The target is a bacterial transcriptional regulator of the Rrf2 family. Its binding site combines helical surfaces, where aliphatic and charged side chains lie together, with the N-terminus and neighbouring loops.

Target sequence: MLLTRASEYALLSLDVIRNSNVPMGAEQLATDLCIPKSFLAKILQSLAKKGILESRKGAHGGFILAKTIENISVREVIVAAEGKAPAVFDCTSYVATCPNGAIGT

The binder is a nanobody, with this starting sequence: QVQLQESGGGLVQPGGSLRLSCSASGSIYVIIKMGWYRQALGKQRELVANIRRSGTANYIDSVKGRFTISRDNAKNMVYLQMNSLKPEDTAVYFCNALAVLRGGYLSLGDYWGQGTQVTVSS

Predicted starting complex, target first:
């Protein structure tokens, strides 16, 4: 299975954010993960738009999980990071492993 | 869940080489990052090296230029080539993986092997 750079960066960012007790900004995440800030900022904003992250405003703002890590599907992360469903998660190919509502619809 | 199995440890003389291998198996969707940690007697476990799916690798300073980490994404394998071994490299070496599990929801977790002993002594 192949992940894009965007999906990989999204998953790595979620790992950092879930282990942080403070909101994480794009600049700190980009530094910690050694990835371009502008590229990461777009990914984080898309994750927030899709309800995976929540953006906190202010001088000590940043991103936090919008829901518990257990309630975040891999499919929704990949869709948010890439803008489309990945071929590897095509439900016709992986029927037994597809999330709720993906089989036959 | 995820099972990690290390191999390749042993006894070598200073200046010698070893190649550690680690296989990951279980309900794995994708392994984002794999790595090696070590724990010497009476010390805390410390990072040695890790590698992302992309091939981006990081090393602690004491092993740079001597150790090389690599991975085979298709086989879920990670390797640590250890050259110019020193007595200070003596430790139990643990494989570690940051993985997403099958099942449709995000289940990020750190998974650990049982460890393999590396002993560098004359």
């Amino acid at each position: 299975m192949l992940l894009t750079r965007a999906s990989e960066y999204a998953l790595l960012s979620l790992d950092v954010i879930r282990n942080s007790n403070v909101p994480m900004g794009a600049e700190q995440l980009a530094t910690d993960l050694c990835i371009p800030k502008s590229f990461l900022a777009k990914i984080l904003q898309s994750l927030a738009k899709k309800g995976i992250l929540e953006s906190r405003k202010g001088a000590h703002g940043g991103f936090i999980l919008a829901k518990t890590i257990e309630n975040i599907s891999v499919r929704e992360v990949i869709v948010a990071a890439e803008g489309k469903a990945p071929a590897v998660f095509d439900c016709t190919s992986y029927v037994a492993t597809c999330p709720n509502g993906a089989i036959g619809t | 869940q995820v099972q990690l199995q290390e191999s390749g440890g042993g006894l070598v003389q200073p200046g010698g080489s070893l190649r550690l291998s680690c296989s990951a198996s279980g309900s794995i969707y994708v392994i984002i990052k794999m790595g090696w940690y070590r724990q010497a007697l009476g010390k805390q476990r410390e990072l040695v090296a890790n590698i992302r799916r992309s091939g981006t690798a990081n090393y602690i300073d004491s092993v740079k230029g001597r150790f090389t980490i690599s991975r085979d994404n298709a086989k879920n394998m990670v390797y640590l080539q250890m050259n110019s071994l020193k007595p200070e490299d003596t430790a139990v070496y643990f494989c570690n993986a940051l993985a997403v599990l099958r099942g449709g929801y995000l289940s990020l977790g750190d998974y650990w092997g049982q460890g393999t002993q590396v002993t560098v002594s004359s």

Residues are numbered sequentially along each chain, not by an antibody scheme. All structures and binding outcomes here are computed predictions rather than measurements.

In the starting model, CDR1 residues Tyr29, Val30 and Ile32 cover a hydrophobic patch that includes target Met1, Leu3, Leu11 and Leu12. In CDR2, Arg52 and Arg53 hydrogen-bond to the target backbone. In CDR3, Tyr105 and Leu106 lie along target Ile69 to Val74, while Leu98, Val100 and Leu108 face the helix carrying target Leu11, Asp15 and Arg18. Each trial makes one change to the incumbent, the best design so far, and is judged against it.

Trial 1 makes I32L in CDR1, and the modelled interface improves. Leu32 rests against target Leu11 and Leu12 as isoleucine does, while binder Arg53 loses its packing with target Leu3 and binder Leu108 its backbone hydrogen bond to target Arg18. Leucine's branching may fit the patch better, but the contacts do not explain the gain. The change is carried forward.

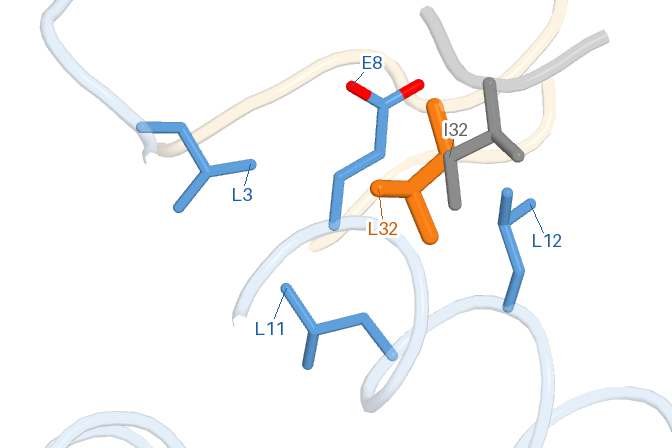
I32L beside target Leu3, Glu8, Leu11 and Leu12, with the old side chain gray, the new one orange and target residues blue. In every panel, a dashed line is a polar contact in that particular model; some don't hold up in repeat predictions, and the text doesn't count them.

Trial 2, L98H in CDR3, is expected to reduce affinity. Histidine keeps leucine's contact with target Asp15 and adds a hydrogen bond to it, but the binder shifts. The new bond may not repay the cost of taking polar groups out of water.

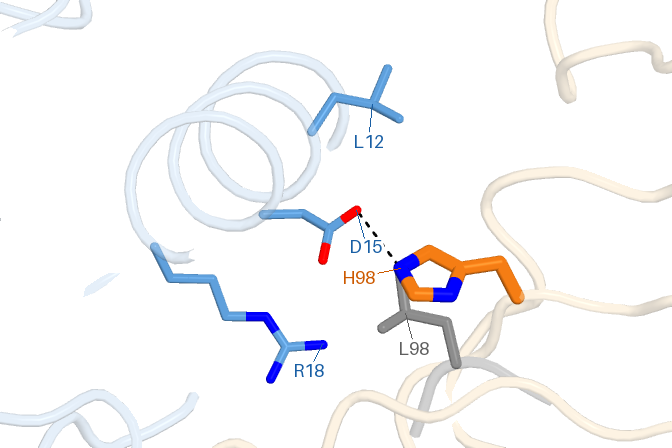
L98H with target Leu12, Asp15 and Arg18.

With R52D in CDR2, trial 3, the modelled interaction gets weaker. Arg52 lies against target Leu12 and hydrogen-bonds to the backbone of target Leu33, whereas Asp52 finds no lasting partner. Aspartate is probably too short, and its side chain cannot donate a bond to a backbone carbonyl.

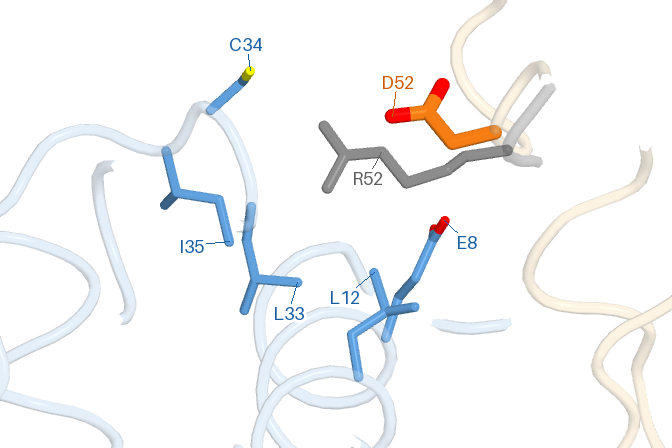
R52D with target Glu8, Leu12, Leu33, Cys34 and Ile35.

Trial 4 introduces L106F in CDR3, which is predicted to be harmful. Leu106 nestles against target Ile69 and Ile72 and pairs its backbone with that of Ile72. Phenylalanine trades all this for contact with target Val74 in a displaced pose, suggesting that the rigid ring does not fit. A new salt bridge from binder Lys33 to target Asp15 evidently does not compensate.

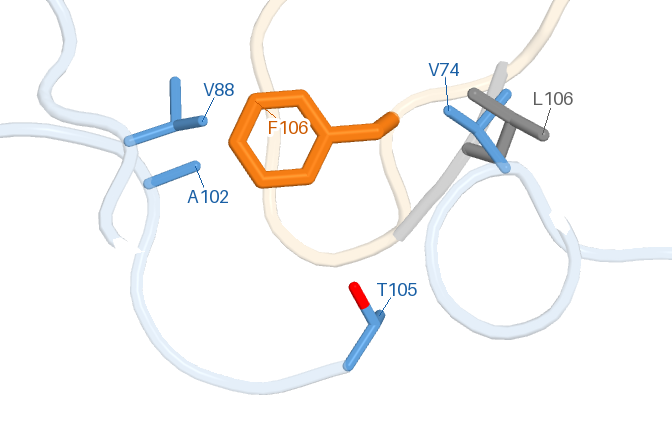
L106F, with the old binder laid onto the new pose, near target Val74, Val88, Ala102 and Thr105.

In trial 5, V30Y in CDR1, the modelled interface deteriorates. Tyrosine retains valine's contact with target Leu3, reaches target Leu2 and hydrogen-bonds to target Glu8. However, the binder moves, and its Tyr105 leaves target Glu70 and Asn71. The local gains seem to cost fit elsewhere.

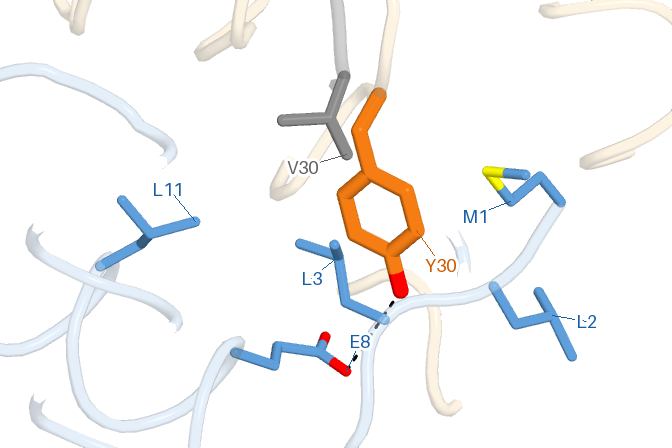
V30Y among target Met1, Leu2, Leu3, Glu8 and Leu11.

Y105L in CDR3, the change in trial 6, is expected to reduce affinity. Tyr105 spreads across target Glu70, Asn71 and Ser73, while leucine only grazes Ser73. The backbone hydrogen bond between binder Gly104 and target Val74 also disappears, so CDR3 may sit less securely on this loop.

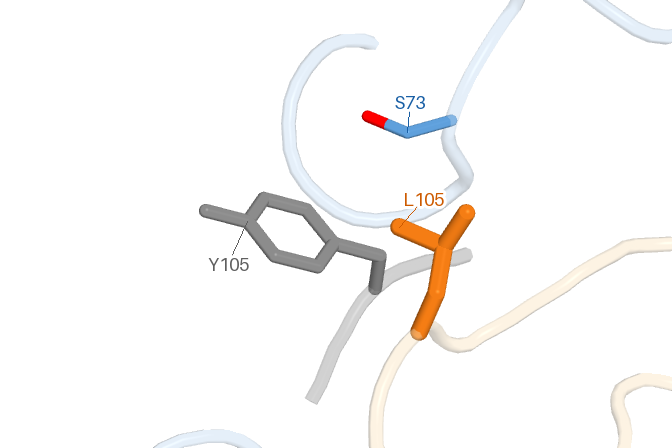
Y105L near target Ser73, with the old binder laid onto the new pose.

Trial 7 makes L106W, and the modelled interaction gets weaker. Tryptophan reaches target Leu11, Leu14 and Val74 and hydrogen-bonds to the backbone of target Ile72, but gives up leucine's backbone pairing and its fit against Ile69 and Ile72. As with phenylalanine, the pose moves, and binder Tyr29 and Leu32 part from target Val74 and Leu12 respectively. Bulk here appears to unsettle CDR1 too.

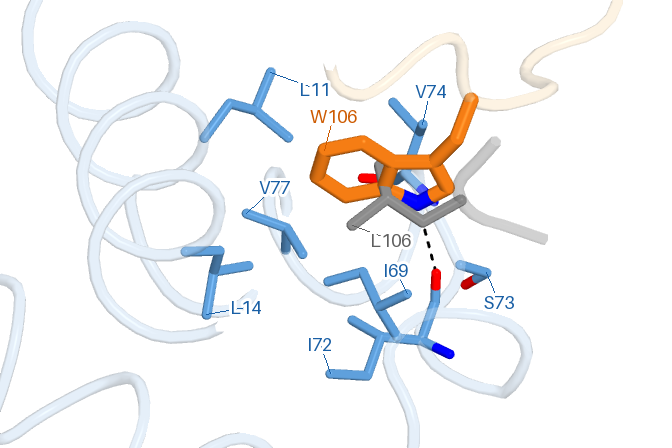
L106W with target Leu11, Leu14, Ile69, Ile72 and Val74.

Trial 8, L98S, is predicted to be very harmful. Serine replaces leucine's packing against target Asp15 with a hydrogen bond. Taken with the histidine result, this suggests that nonpolar bulk matters more here than a polar partner for the acid.

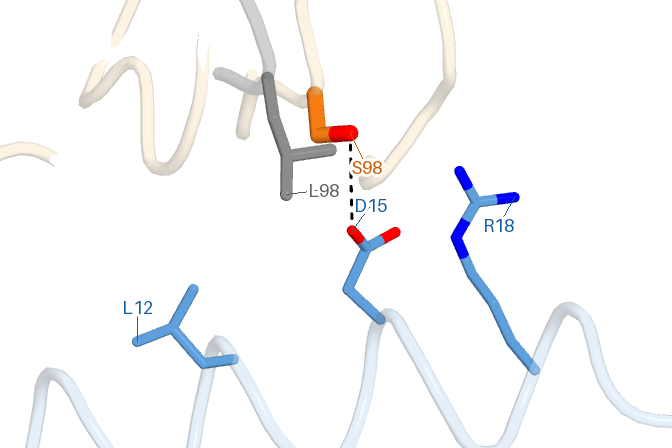
L98S beside target Leu12, Asp15 and Arg18.

The change in trial 9 is L106R, and the modelled interface deteriorates. Arginine loses the hydrophobic contacts with target Ile69 and Ile72, and its backbone pairs with target Ser73 instead of Ile72 as the binder shifts. A long, charged side chain seems ill suited to this aliphatic spot.

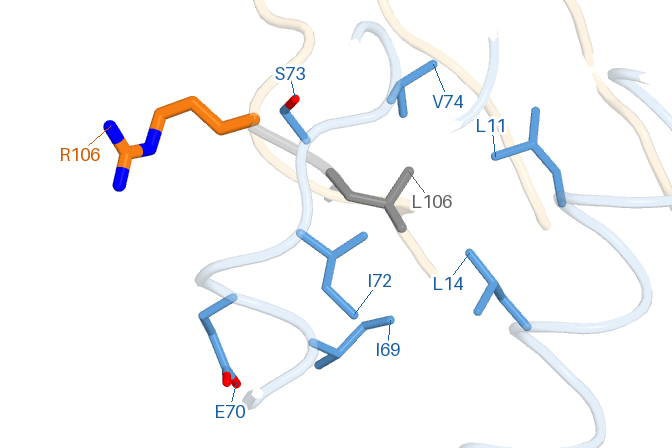
L106R with target Leu11, Leu14, Ile69, Ile72 and Ser73.

Trial 10 makes R53S in CDR2, which is expected to enhance affinity. The incumbent's Arg53 leans on target Glu8, whereas Ser53 hydrogen-bonds to it. Binder Ser54 now bonds to Glu8 through both side chain and backbone, and binder Arg52 also contacts it. The smaller residue probably lets the loop close around the carboxylate, outweighing the lost positive charge. R53S joins I32L in the incumbent.

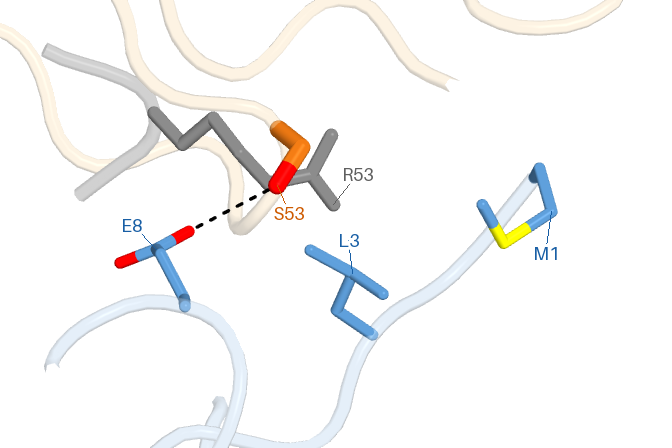
R53S with target Met1, Leu3 and Glu8.

With G103D in CDR3, trial 11, the modelled interaction gets weaker. Neither residue touches the target consistently, yet binder Tyr105 loses contact with target Glu70 and Ser73. The effect is presumably indirect, perhaps because glycine permits a loop shape that aspartate disfavors.

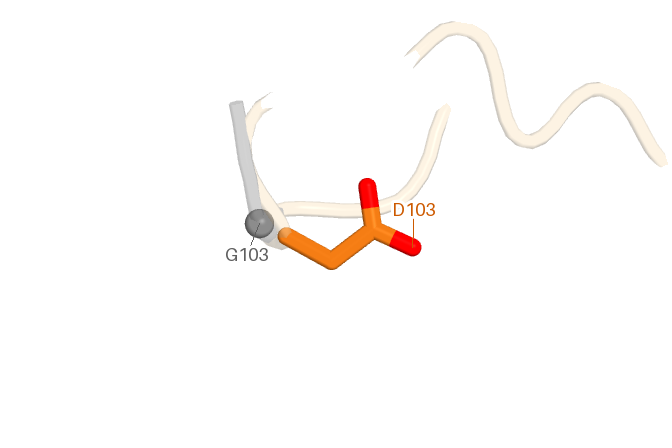
G103D, with no target residue close enough to be drawn.

Trial 12, V30F, is predicted to be harmful. Phenylalanine keeps the contact with target Leu3 and adds target Met1. These contacts do not account for the loss, although tyrosine also fares worse than valine here.

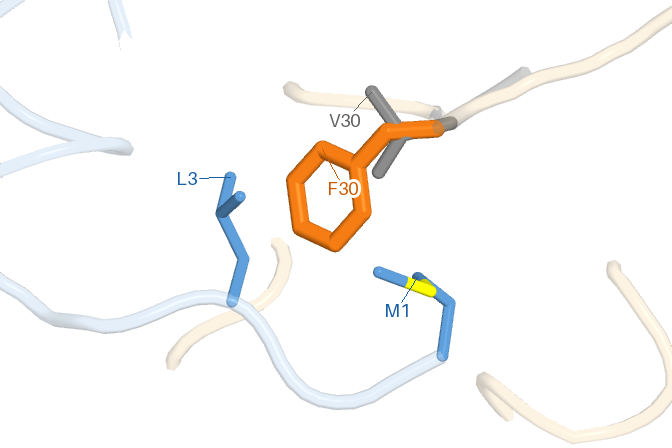
V30F beside target Met1 and Leu3.

In trial 13, S54N in CDR2, the modelled interface deteriorates sharply. Serine's side-chain and backbone hydrogen bonds to target Glu8 give way to a glancing contact, and binder Arg52 also leaves Glu8. Asparagine can donate hydrogen bonds, but is probably too large for this close arrangement.

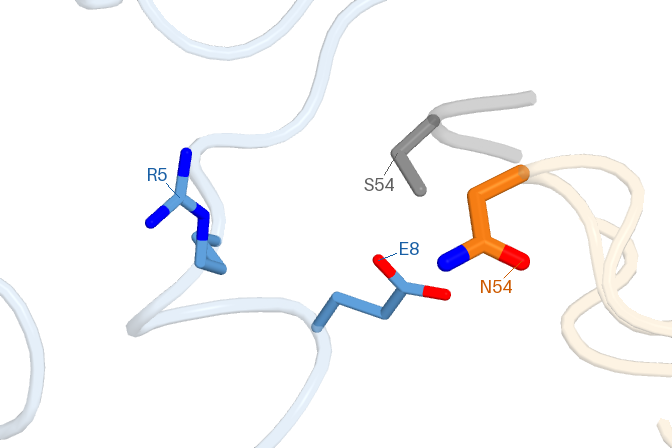
S54N with target Arg5 and Glu8.

Trial 14 repeats L106R on the incumbent that now carries Ser53, and the change is again expected to reduce affinity. Leucine's contacts with target Leu11, Leu14, Ile69 and Ile72 vanish, the pose shifts, and the backbone pairing slips from target Ile72 to Val74. The altered CDR2 apparently cannot make up for this anchor.

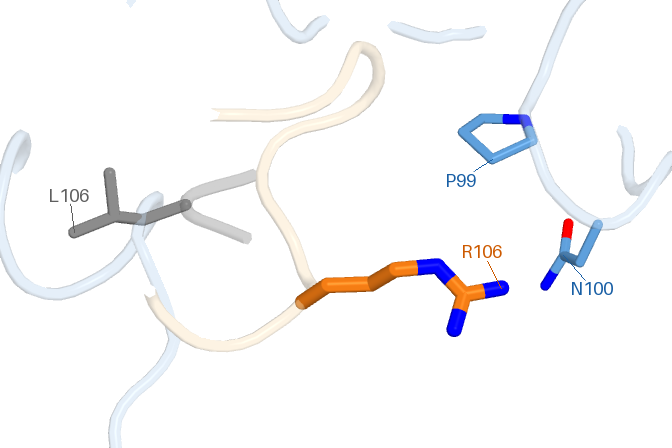
L106R, with the old binder laid onto the new pose, near target Pro99 and Asn100.

Trial 15 makes V30S, and the modelled interaction gets much weaker. Serine still touches target Leu3 and adds a hydrogen bond to the backbone of target Met1. However, binder Arg52 loses its contact with target Glu8, and binder Ser54 its hydrogen bonds to it. This disturbance of CDR2 may explain the size of the loss.

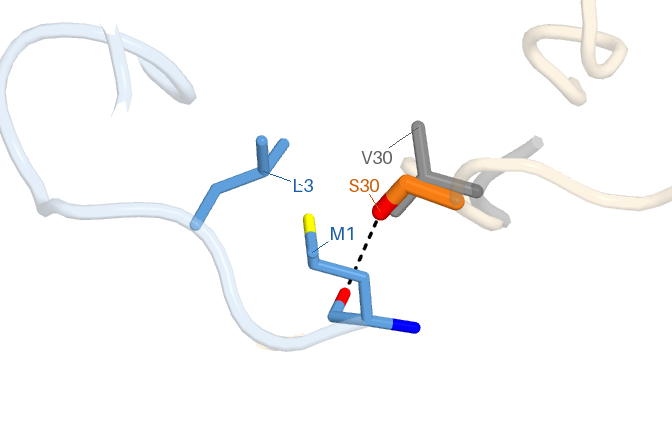
V30S with target Met1 and Leu3.

Y105S, in trial 16, is predicted to be harmless but no real gain, so the incumbent keeps Tyr105. Serine touches target Glu70 and gives up tyrosine's contacts with target Asn71 and Ser73. The ring thus seems dispensable, and the side-chain contacts do not explain why serine is tolerated when leucine is not.

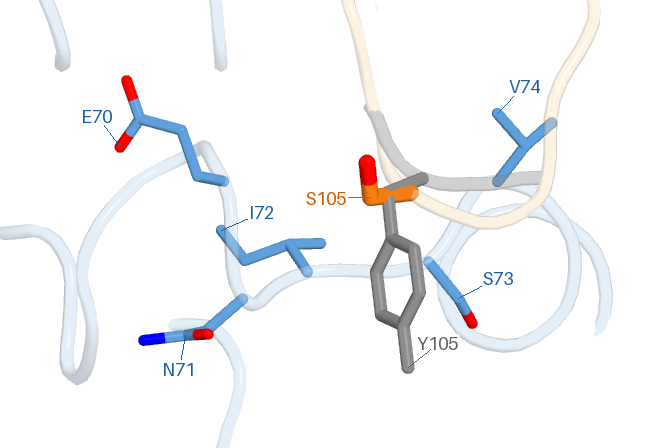
Y105S along target Glu70 to Val74.

Trial 17 makes L108F in CDR3, and the modelled interface improves. The incumbent's Leu108 contacts target Asp15 and Arg18. Phenylalanine keeps both and extends to target Leu11, Leu14 and Ile69, although the backbone hydrogen bond to Arg18 is lost. The ring probably fills hydrophobic space between helix and loop. The accompanying shift in pose may also help: the backbone of binder Ser53 bonds to target Glu8, and binder Asp110 no longer sits near the like charge of target Asp15. The change is kept.

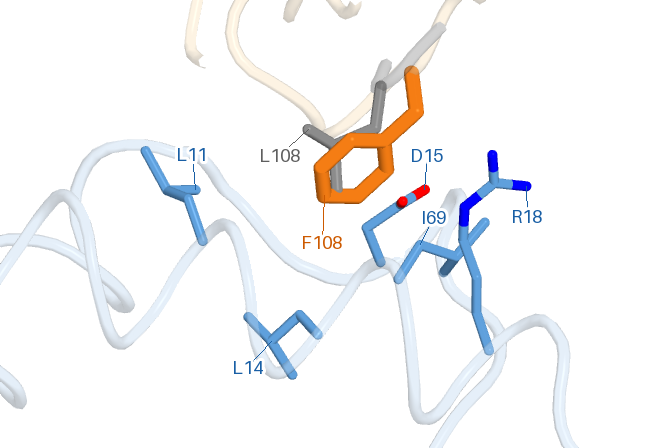
L108F among target Leu11, Leu14, Asp15, Arg18 and Ile69.

The best design overall carries I32L, R53S and L108F. Its interface is modelled with confidence and is predicted to be far better than the starting one.

Final sequence: QVQLQESGGGLVQPGGSLRLSCSASGSIYVILKMGWYRQALGKQRELVANIRSSGTANYIDSVKGRFTISRDNAKNMVYLQMNSLKPEDTAVYFCNALAVLRGGYLSFGDYWGQGTQVTVSS

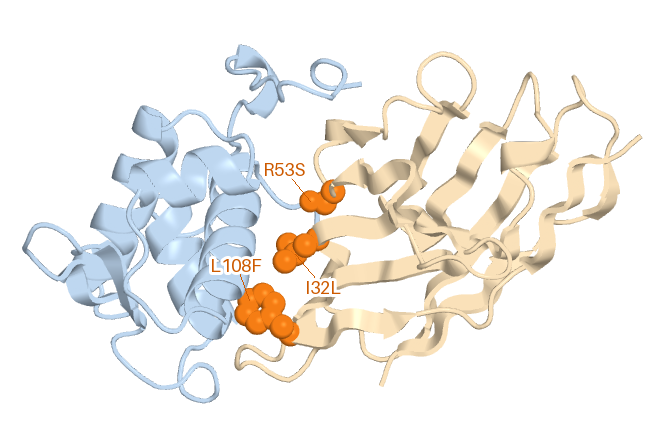
The final complex, with the target pale blue, the binder pale orange and the side chains changed from the start as orange spheres.

For this target, the predictions favor hydrophobic side chains of the appropriate shape over target Leu11, Leu12, Leu14, Ile69 and Ile72. On the binder, that means leucine at 32, phenylalanine at 108, and leucine at 106 with its backbone paired to target Ile72. Binder position 30 does best with compact valine against target Leu3, and position 98 with leucine, even though it faces target Asp15. The favored polar contacts come largely from CDR2, where serines at 53 and 54 surround target Glu8 and Arg52 reaches the backbone of target Leu33. In CDR3, glycine is preferred to aspartate at 103, and position 105 accepts tyrosine or serine but not leucine.

The predictions disfavor aromatic residues or arginine at binder position 106, aromatic residues or serine at 30, histidine or serine at 98, aspartate at 52 and asparagine at 54. They give little reward to an added hydrogen bond or salt bridge that comes at the expense of hydrophobic packing, the CDR3 backbone pairing or the serine network around target Glu8.